Mutating a helical minibinder against a DUF3597 domain

Target, a DUF3597 domain-containing protein from Pseudomonadota: MGIFSSIWNKITGHKPKAAPQPTPAPSAQPAPGAAPAPTPALPPVDVEAVLSDLAASKGGGGNWRTSIVDLLKLLDLDSSLAARKELAEELNVHAGEHGSAEQNIALSKAVWKKLAENGGQVPASLRD

Starting binder, 83 residues: SEYDRAYIKFFRYAEPYVREQMRKAGVSKEKIDENLSEVINDIFNEFQKRNGEQALALVAQGRFAREFRAAARQPLLRFLRRQ

The predicted pose of the binder on its target:
Amino acid sequence: MGIFSSIWNKITGHKPKAAPQPTPAPSAQPAPGAAPAPTPALPPVDVEAVLSDLAASKGGGGNWRTSIVDLLKLLDLDSSLAARKELAEELNVHAGEHGSAEQNIALSKAVWKKLAENGGQVPASLRD
Amino acid sequence: SEYDRAYIKFFRYAEPYVREQMRKAGVSKEKIDENLSEVINDIFNEFQKRNGEQALALVAQGRFAREFRAAARQPLLRFLRRQ
């Protein structure tokens, strides 16, 4: 299990505190174990909304939109240089030396791009 | 982007100062290398908090030494206490 999977799992497992939770309707869900066919898209996970709500509940998340360090801290994940090196290897990010400003910026953008690829709703400005 | 350019410029300004403060406090080279970028990130966050909407412009103008020193104190002290 990789660091990116941990990021995704934290985001997709978080429910906004203030929003009503959808009641699980027994008839609305496909049968368990069915292989998903290409279907009309389910609503994407609104990644920015989830993270904004989490940041508000924690009294702020710093620059979580643009800083990989702040994003990892917001999600209660390891933000150390060693963890960021592993994430860079997972995402094939080589914009500079590990820990450099350039590398950390590139890591943040790569994470946002990967979140969008996994079905998250991500503003284009964060992916690019 | 404007943010990225300011962050890179700020980081390059901050790096030698923060390294020297860590070194003077007895932090090993290995621990400095491991923690430098996270400490600088925390300083940048404090700098933005203190200077509000002007923060990125101050960095772009290259005239932010006083504001940097003010922002650097608490993140450095927090890091050093954990050593």

The target site includes helical residues such as Val69, Asp70, Lys73, Arg84, Ala101 and Ile105, with neighboring loops. The binder meets it with helices 1 and 2. All complexes here are computed models, and all binding outcomes are predictions, not measurements. Each round mutates the parent, the best binder so far.

1. Phe11 to His and Glu38 to Ile. Phe11 rests on target Ala101, while Glu38 touches target Val69, salt-bridges Lys73 and hydrogen-bonds Ser79. What is the expected effect on binding? Result: it is expected to improve, and this variant becomes the parent. His11 keeps the Ala101 contact, and Ile38 only grazes target Lys73, Ser79, Ser80 and Arg84. The contacts do not explain the gain, and neither mutation can be credited alone.

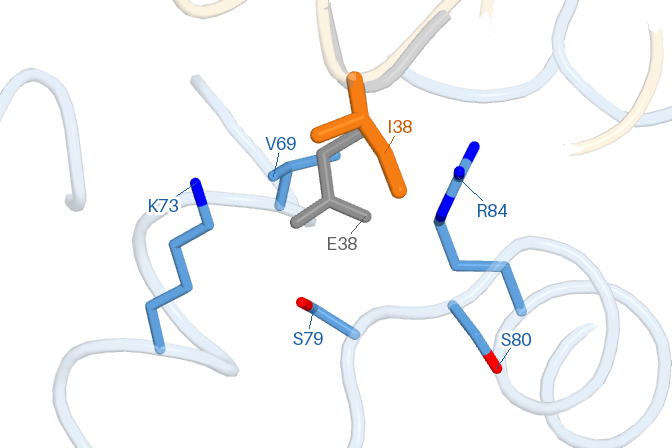
Glu38 to Ile, with the old side chain gray, the new one orange, and target Val69, Lys73, Ser79, Ser80 and Arg84 blue. These views use one predicted model apiece and draw its polar contacts as dashes; the text counts only contacts that most of the models share.

2. Ile38 to Trp. Ile38 lies lightly against target Lys73, Ser79, Ser80 and Arg84. Does the variant lose affinity? Result: yes, a large loss is predicted. Trp38 leans on Lys73 and Ser79 and hydrogen-bonds the latter. Despite these firmer contacts, the ring may be too bulky for the space.

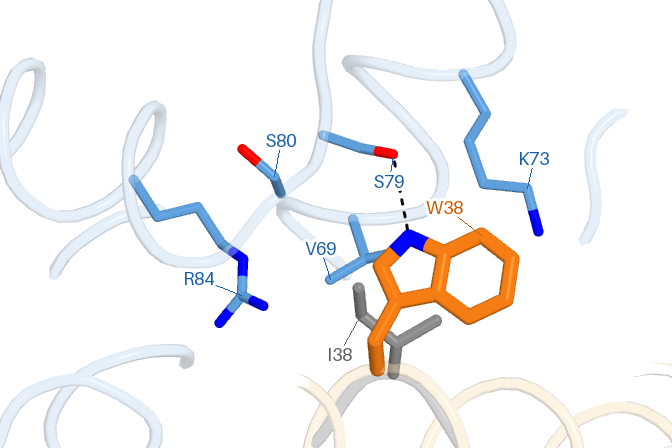
Ile38 to Trp, with target Val69, Lys73, Ser79 and Arg84.

3. Ser37 to Asp. Ser37, in helix 2, hydrogen-bonds target Arg84 and sits against Gly99. Is the variant a worse binder than the parent? Result: no, it is predicted to be better, and it becomes the parent. Asp37 stays against Gly99, salt-bridges Arg84 and adds a hydrogen bond to target Asn104. A short carboxylate probably suits both the arginine's positive charge and the nearby amide.

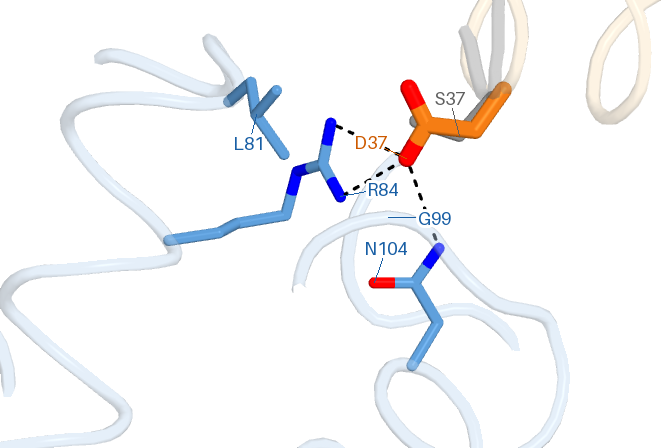
Ser37 to Asp, with target Arg84, Gly99 and Asn104.

4. Ile8 to Leu, Asp33 to Glu, Glu34 to Asp and Ile38 to Tyr. Ile8 nestles against target Ala101, Glu102 and Ile105, the two acids brush Leu81, and Ile38 skims the Lys73 region. Does the variant retain less affinity? Result: yes, much less in the prediction. The first three positions keep their contacts, Tyr38 lies on Lys73, and binder Tyr3 loses its hydrogen bond to target Thr66. Another large ring at 38 is a plausible but unisolated cause.

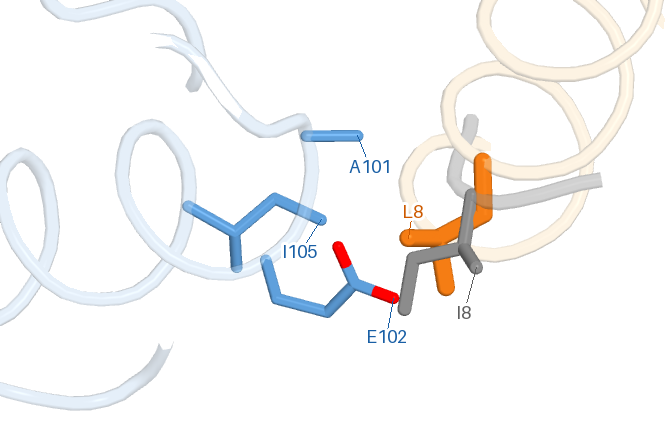
Ile8 to Leu, with target Ala101, Glu102 and Ile105.

5. Asp37 to Asn and Asn45 to Phe. Asp37 engages target Arg84, Gly99 and Asn104, and Asn45 hydrogen-bonds target Asn63 and Asp70. Might the variant bind more poorly? Result: yes, far poorer binding is expected. The model finds no reliable placement for the binder, so new contacts cannot be read. Removing the charge at 37, the polar group at 45, or both could be responsible.

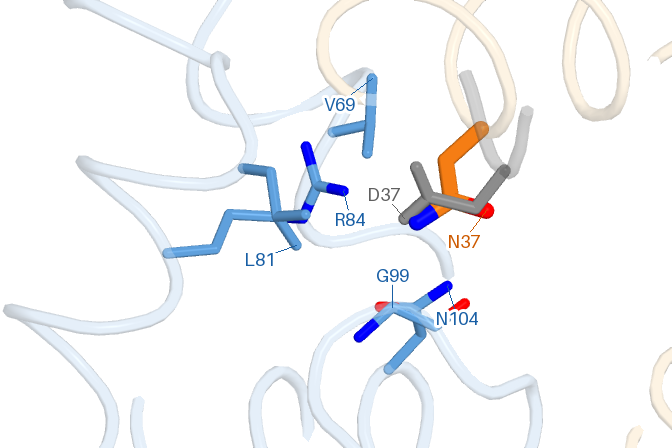
Asp37 to Asn, with target Arg84, Gly99 and Asn104.

6. Asp37 to Lys and Asn41 to Arg. Asp37 pairs with target Arg84, while Asn41 hydrogen-bonds target Ser67 and Asp70 and touches Val69. How is binding expected to change? Result: it is expected to fall sharply. The binder's position is again uncertain. Lysine could repel Arg84, and arginine may be too long to replace Asn41.

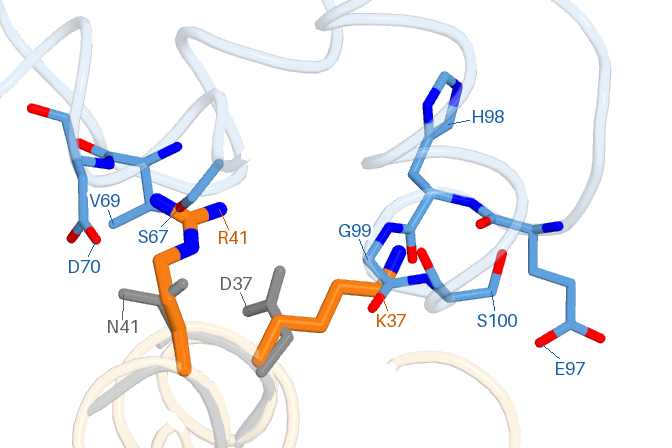
Asn41 to Arg and Asp37 to Lys, laid onto the parent's pose, with target Ser67, Val69, Asp70 and Gly99.

7. Asp33 to Met and Glu34 to Ser. Both helix 2 acids make only glancing contact with target Leu81. Is affinity lost? Result: yes, the model predicts a loss. Met33 and Ser34 touch Leu81 just as lightly, so the contacts offer no explanation.

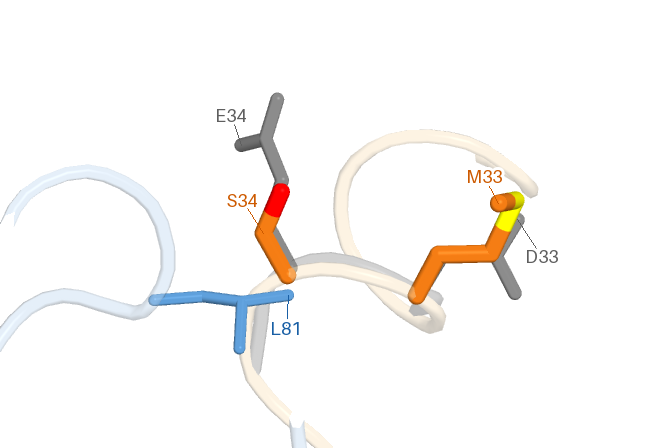
Asp33 to Met and Glu34 to Ser, with target Leu81.

8. Asp37 to Thr. Asp37 links target Arg84 and Asn104 beside Gly99. Is this variant worse than the parent? Result: yes, it is predicted to be far worse. Thr37 hydrogen-bonds the Gly99 backbone but engages neither Arg84 nor Asn104. This single mutation suggests that a hydroxyl cannot replace the carboxylate's interactions.

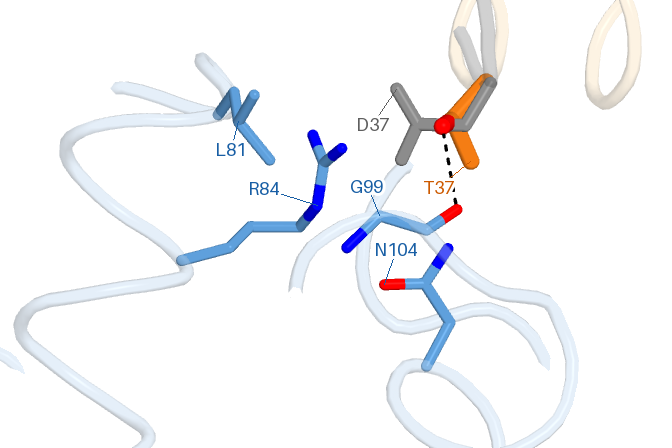
Asp37 to Thr, with target Arg84, Gly99 and Asn104.

9. Asn51 to Gln. Asn51, in helix 2, has no lasting contact with the target. Does the variant hold less affinity? Result: no, predicted affinity is about the same, and the parent stays. Gln51 also remains clear of the target, so its extra length probably matters little.

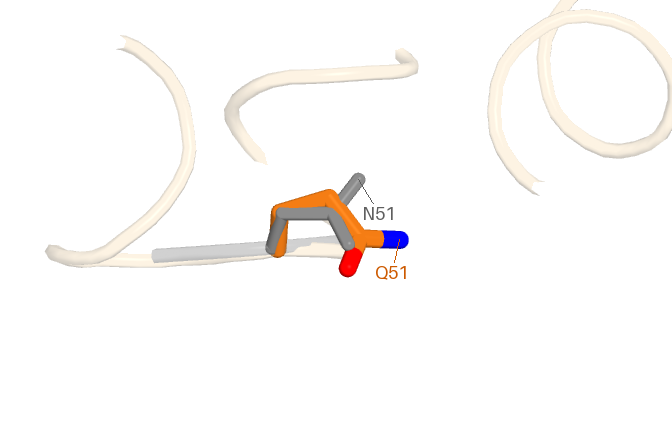
Asn51 to Gln, with no target residue near enough to draw.

10. Asp33 to Trp and Asp37 to Leu. Asp33 grazes target Leu81, and Asp37 bonds to Arg84 and Asn104. Should poorer binding be expected? Result: yes, much poorer binding is predicted. Trp33 settles on Leu81 and Leu37 on target Gly99 and Asn104, while binder Ile8 leaves target Ala101. The new nonpolar contacts apparently cannot repay the lost salt bridge and hydrogen bond.

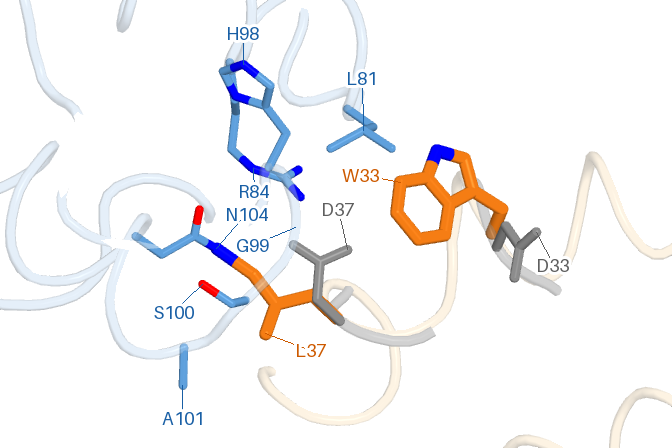
Asp37 to Leu and Asp33 to Trp, with target Leu81, Arg84, Gly99 and Asn104.

11. Tyr7 to Trp and His11 to Trp. In helix 1, both residues rest on target Ala101, and Tyr7 also covers Ile105. What effect on binding is expected? Result: a large predicted decrease. The tryptophans keep those contacts, but binder Ile8 loses target Ala101 and Glu102. Together, the larger rings may prop the helix away from the surface.

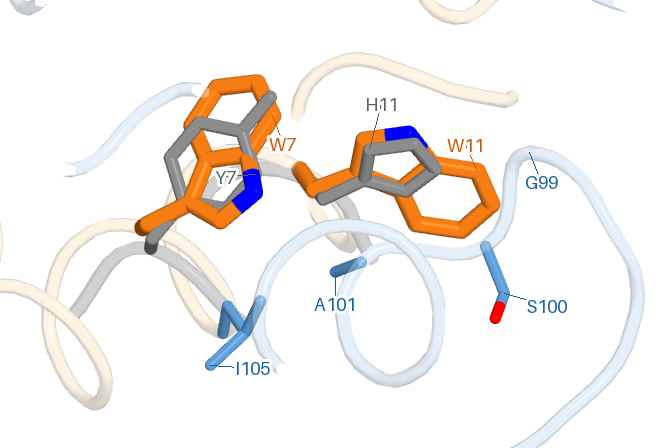
His11 to Trp and Tyr7 to Trp, with target Ala101 and Ile105.

12. Asp4 to Glu and Ile38 to Asp. Asp4 touches target Ile105 and salt-bridges Lys109, and Ile38 sits loosely by Lys73. Does the variant give up affinity? Result: yes, a great deal in the model. Glu4 keeps both contacts and Asp38 salt-bridges Lys73. Binder Tyr3 gains target Asn63, and binder Asp42 no longer crowds the like charge of target Asp70. These changes look favorable and leave the loss unexplained.

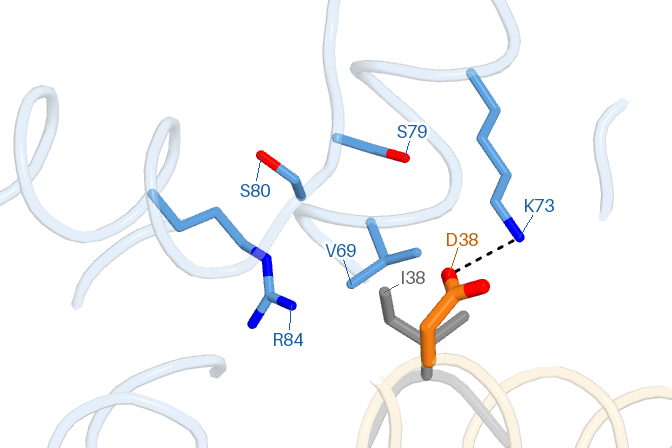
Ile38 to Asp, with target Val69, Lys73, Ser79 and Arg84.

13. Asp4 to Pro, Glu67 to Pro, Leu77 to Ala and Arg82 to Ala. Asp4 meets target Ile105 and Lys109, while the other three, in binder helix 4, make no persistent target contact. Is the variant worse at binding? Result: no, it is predicted to be better, and it becomes the parent. Pro4 keeps Ile105 without the salt bridge, binder Tyr3 loses its hydrogen bond to target Thr66, and the helix 4 replacements stay off the interface. Proline can suit a helix's first turn, so the gain may come from the binder's own shape, though no mutation is isolated.

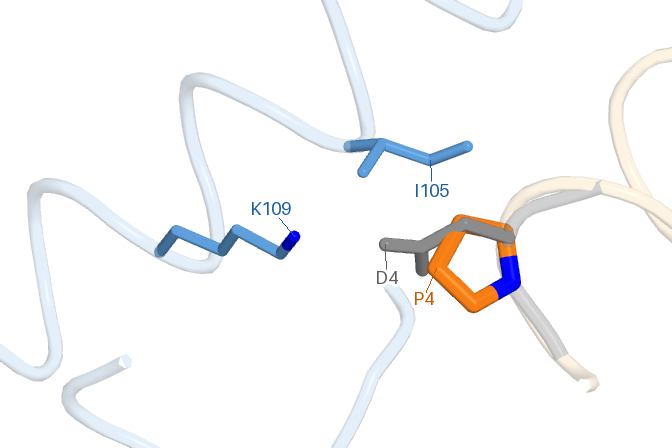
Asp4 to Pro, with target Ile105 and Lys109.

14. Tyr3 to Met, Tyr7 to Lys, Ile38 to Val and Asn45 to Phe. On the target, Tyr3 touches Thr66, Tyr7 covers Ala101 and Ile105, Ile38 now rests on Val69, and Asn45 bonds to Asn63 and Asp70. Is less affinity retained? Result: yes, far less is predicted. Met3 only skims Thr66, and Lys7 keeps Ile105 but trades Ala101 for a hydrogen bond to the Thr66 backbone. Val38 keeps Val69, while Phe45 swaps its hydrogen bonds for contact with target Gly62. Lost ring packing and lost polar pairing may both contribute.

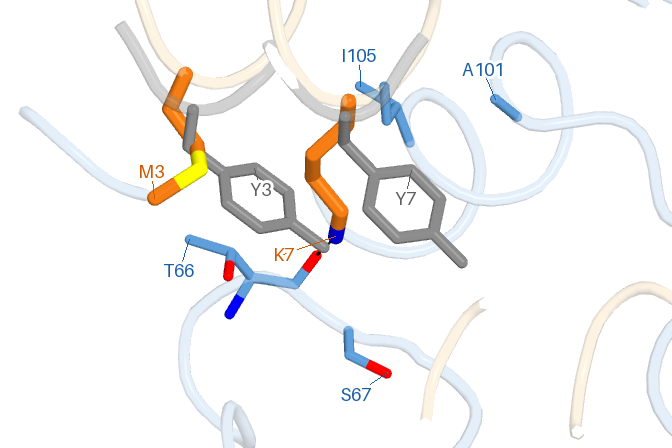
Tyr7 to Lys and Tyr3 to Met, with target Thr66, Ala101 and Ile105.

15. Tyr3 to Phe and Arg12 to Met. Tyr3 lies on target Thr66, and Arg12 salt-bridges target Glu102. Might binding suffer? Result: no, similar binding is expected, and the parent stays. Phe3 touches both Thr66 and target Ile105, while Met12 loses regular contact. Either the hydroxyl and salt bridge matter little, or the added packing offsets their loss.

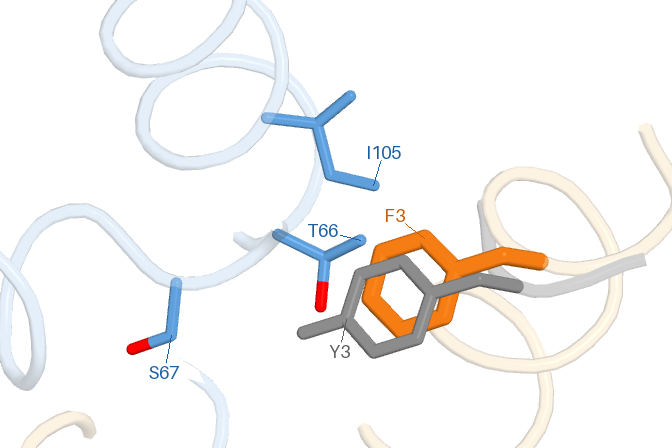
Tyr3 to Phe, with target Thr66, Ser67 and Ile105.

16. Ile38 to Asp, this time alone. In the current parent, Ile38 sits against target Val69. What should happen to binding? Result: it is expected to weaken. Asp38 exchanges Val69 for a salt bridge to target Lys73, and binder Tyr3 picks up target Asn63. The charge pair may not repay the cost of losing nonpolar packing and stripping water from a carboxylate.

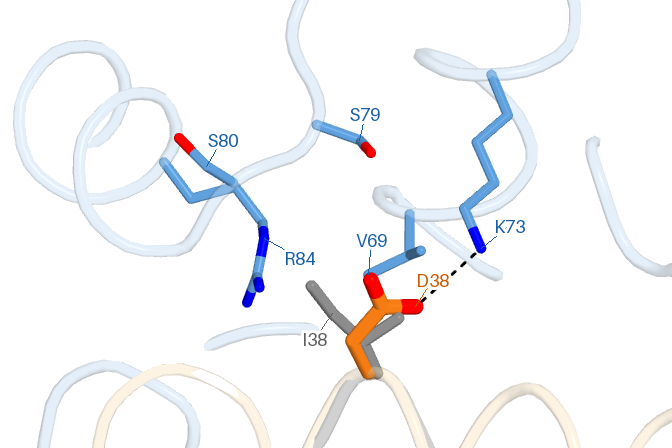
Ile38 to Asp, with target Val69, Lys73, Ser79 and Arg84.

17. Pro4 to Gly, Asp33 to Asn, Glu34 to Asp and Asp37 to Glu. Pro4 touches target Ile105, the next two brush Leu81, and Asp37 bonds to Arg84 and Asn104. Does affinity drop? Result: yes, steeply in the prediction. Gly4 hardly reaches Ile105, Asn33 and Asp34 still graze Leu81, and binder Ile8 loses target Ala101. Glu37 keeps both bonds, so these alone are not enough. Its extra length may shift the binder, or glycine may loosen helix 1.

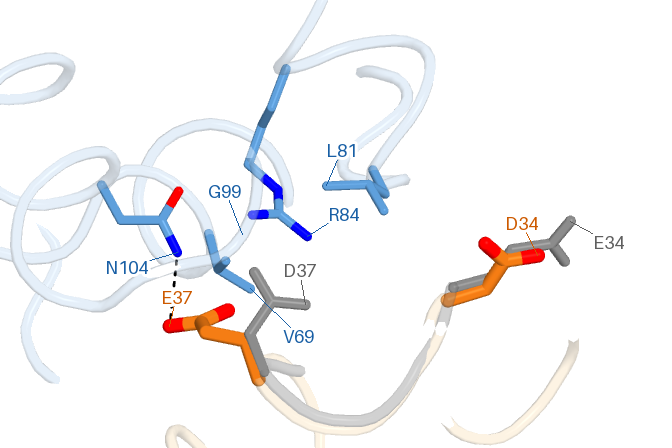
Asp37 to Glu and Glu34 to Asp, with target Leu81, Arg84, Gly99 and Asn104.

18. Asp33 to Ser. Asp33 makes marginal contact with target Leu81. Is the variant a poorer binder? Result: no, it is predicted to be roughly equivalent, and the parent stays. Ser33 grazes Leu81 too, which suggests that this edge position does not need a charge.

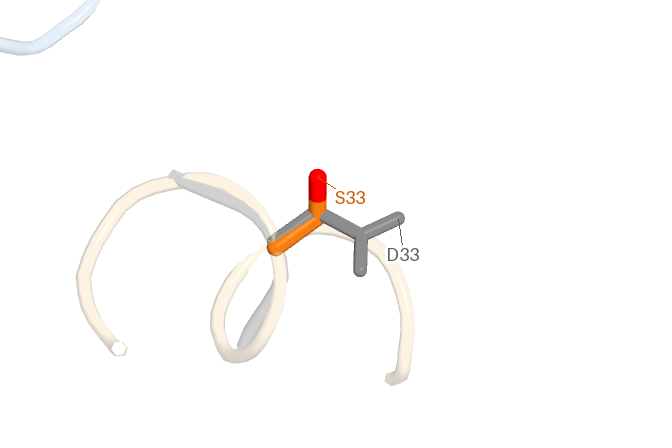
Asp33 to Ser, with no target residue near enough to draw.

The best design is the round 13 variant, which also carries the mutations from rounds 1 and 3. It is predicted to bind far better than the starting binder, with a confidently modeled interface.

Final binder: SEYPRAYIKFHRYAEPYVREQMRKAGVSKEKIDENLDIVINDIFNEFQKRNGEQALALVAQGRFARPFRAAARQPLARFLRAQ

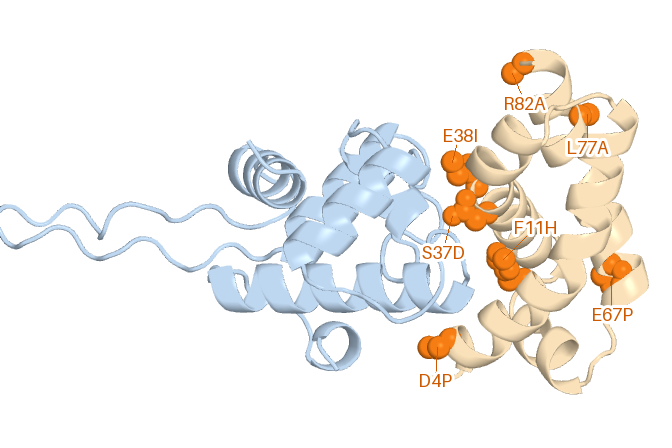
The final complex, with the target pale blue, the binder pale orange, and side chains that differ from the start as orange spheres.

The predictions most clearly favor Asp at binder position 37, where a short acid engages target Arg84 and Asn104. Every variant replacing it fares far worse, although only Thr is tested alone. At 38 they favor Ile beside target Val69 over a large ring or Asp. Further along helix 2, the best design keeps the amides Asn41, Asn45 and Gln48 facing target Ser67, Asp70 and Asn63, with binder Asp42 paired to target Lys73. Changes at 41 and 45 fare badly, but are tested only alongside other mutations.

On helix 1, the predictions favor close packing of Pro4, Tyr7, Ile8 and His11 over the target's Ala101 and Ile105 patch, without paired tryptophans at 7 and 11. Position 3 appears to accept Tyr or Phe, 33 accepts Ser, and 51 accepts Gln. The salt bridges from binder positions 4 and 12 can be lost in suitable combinations, while adding a salt bridge or bulk is no assurance of better predicted binding.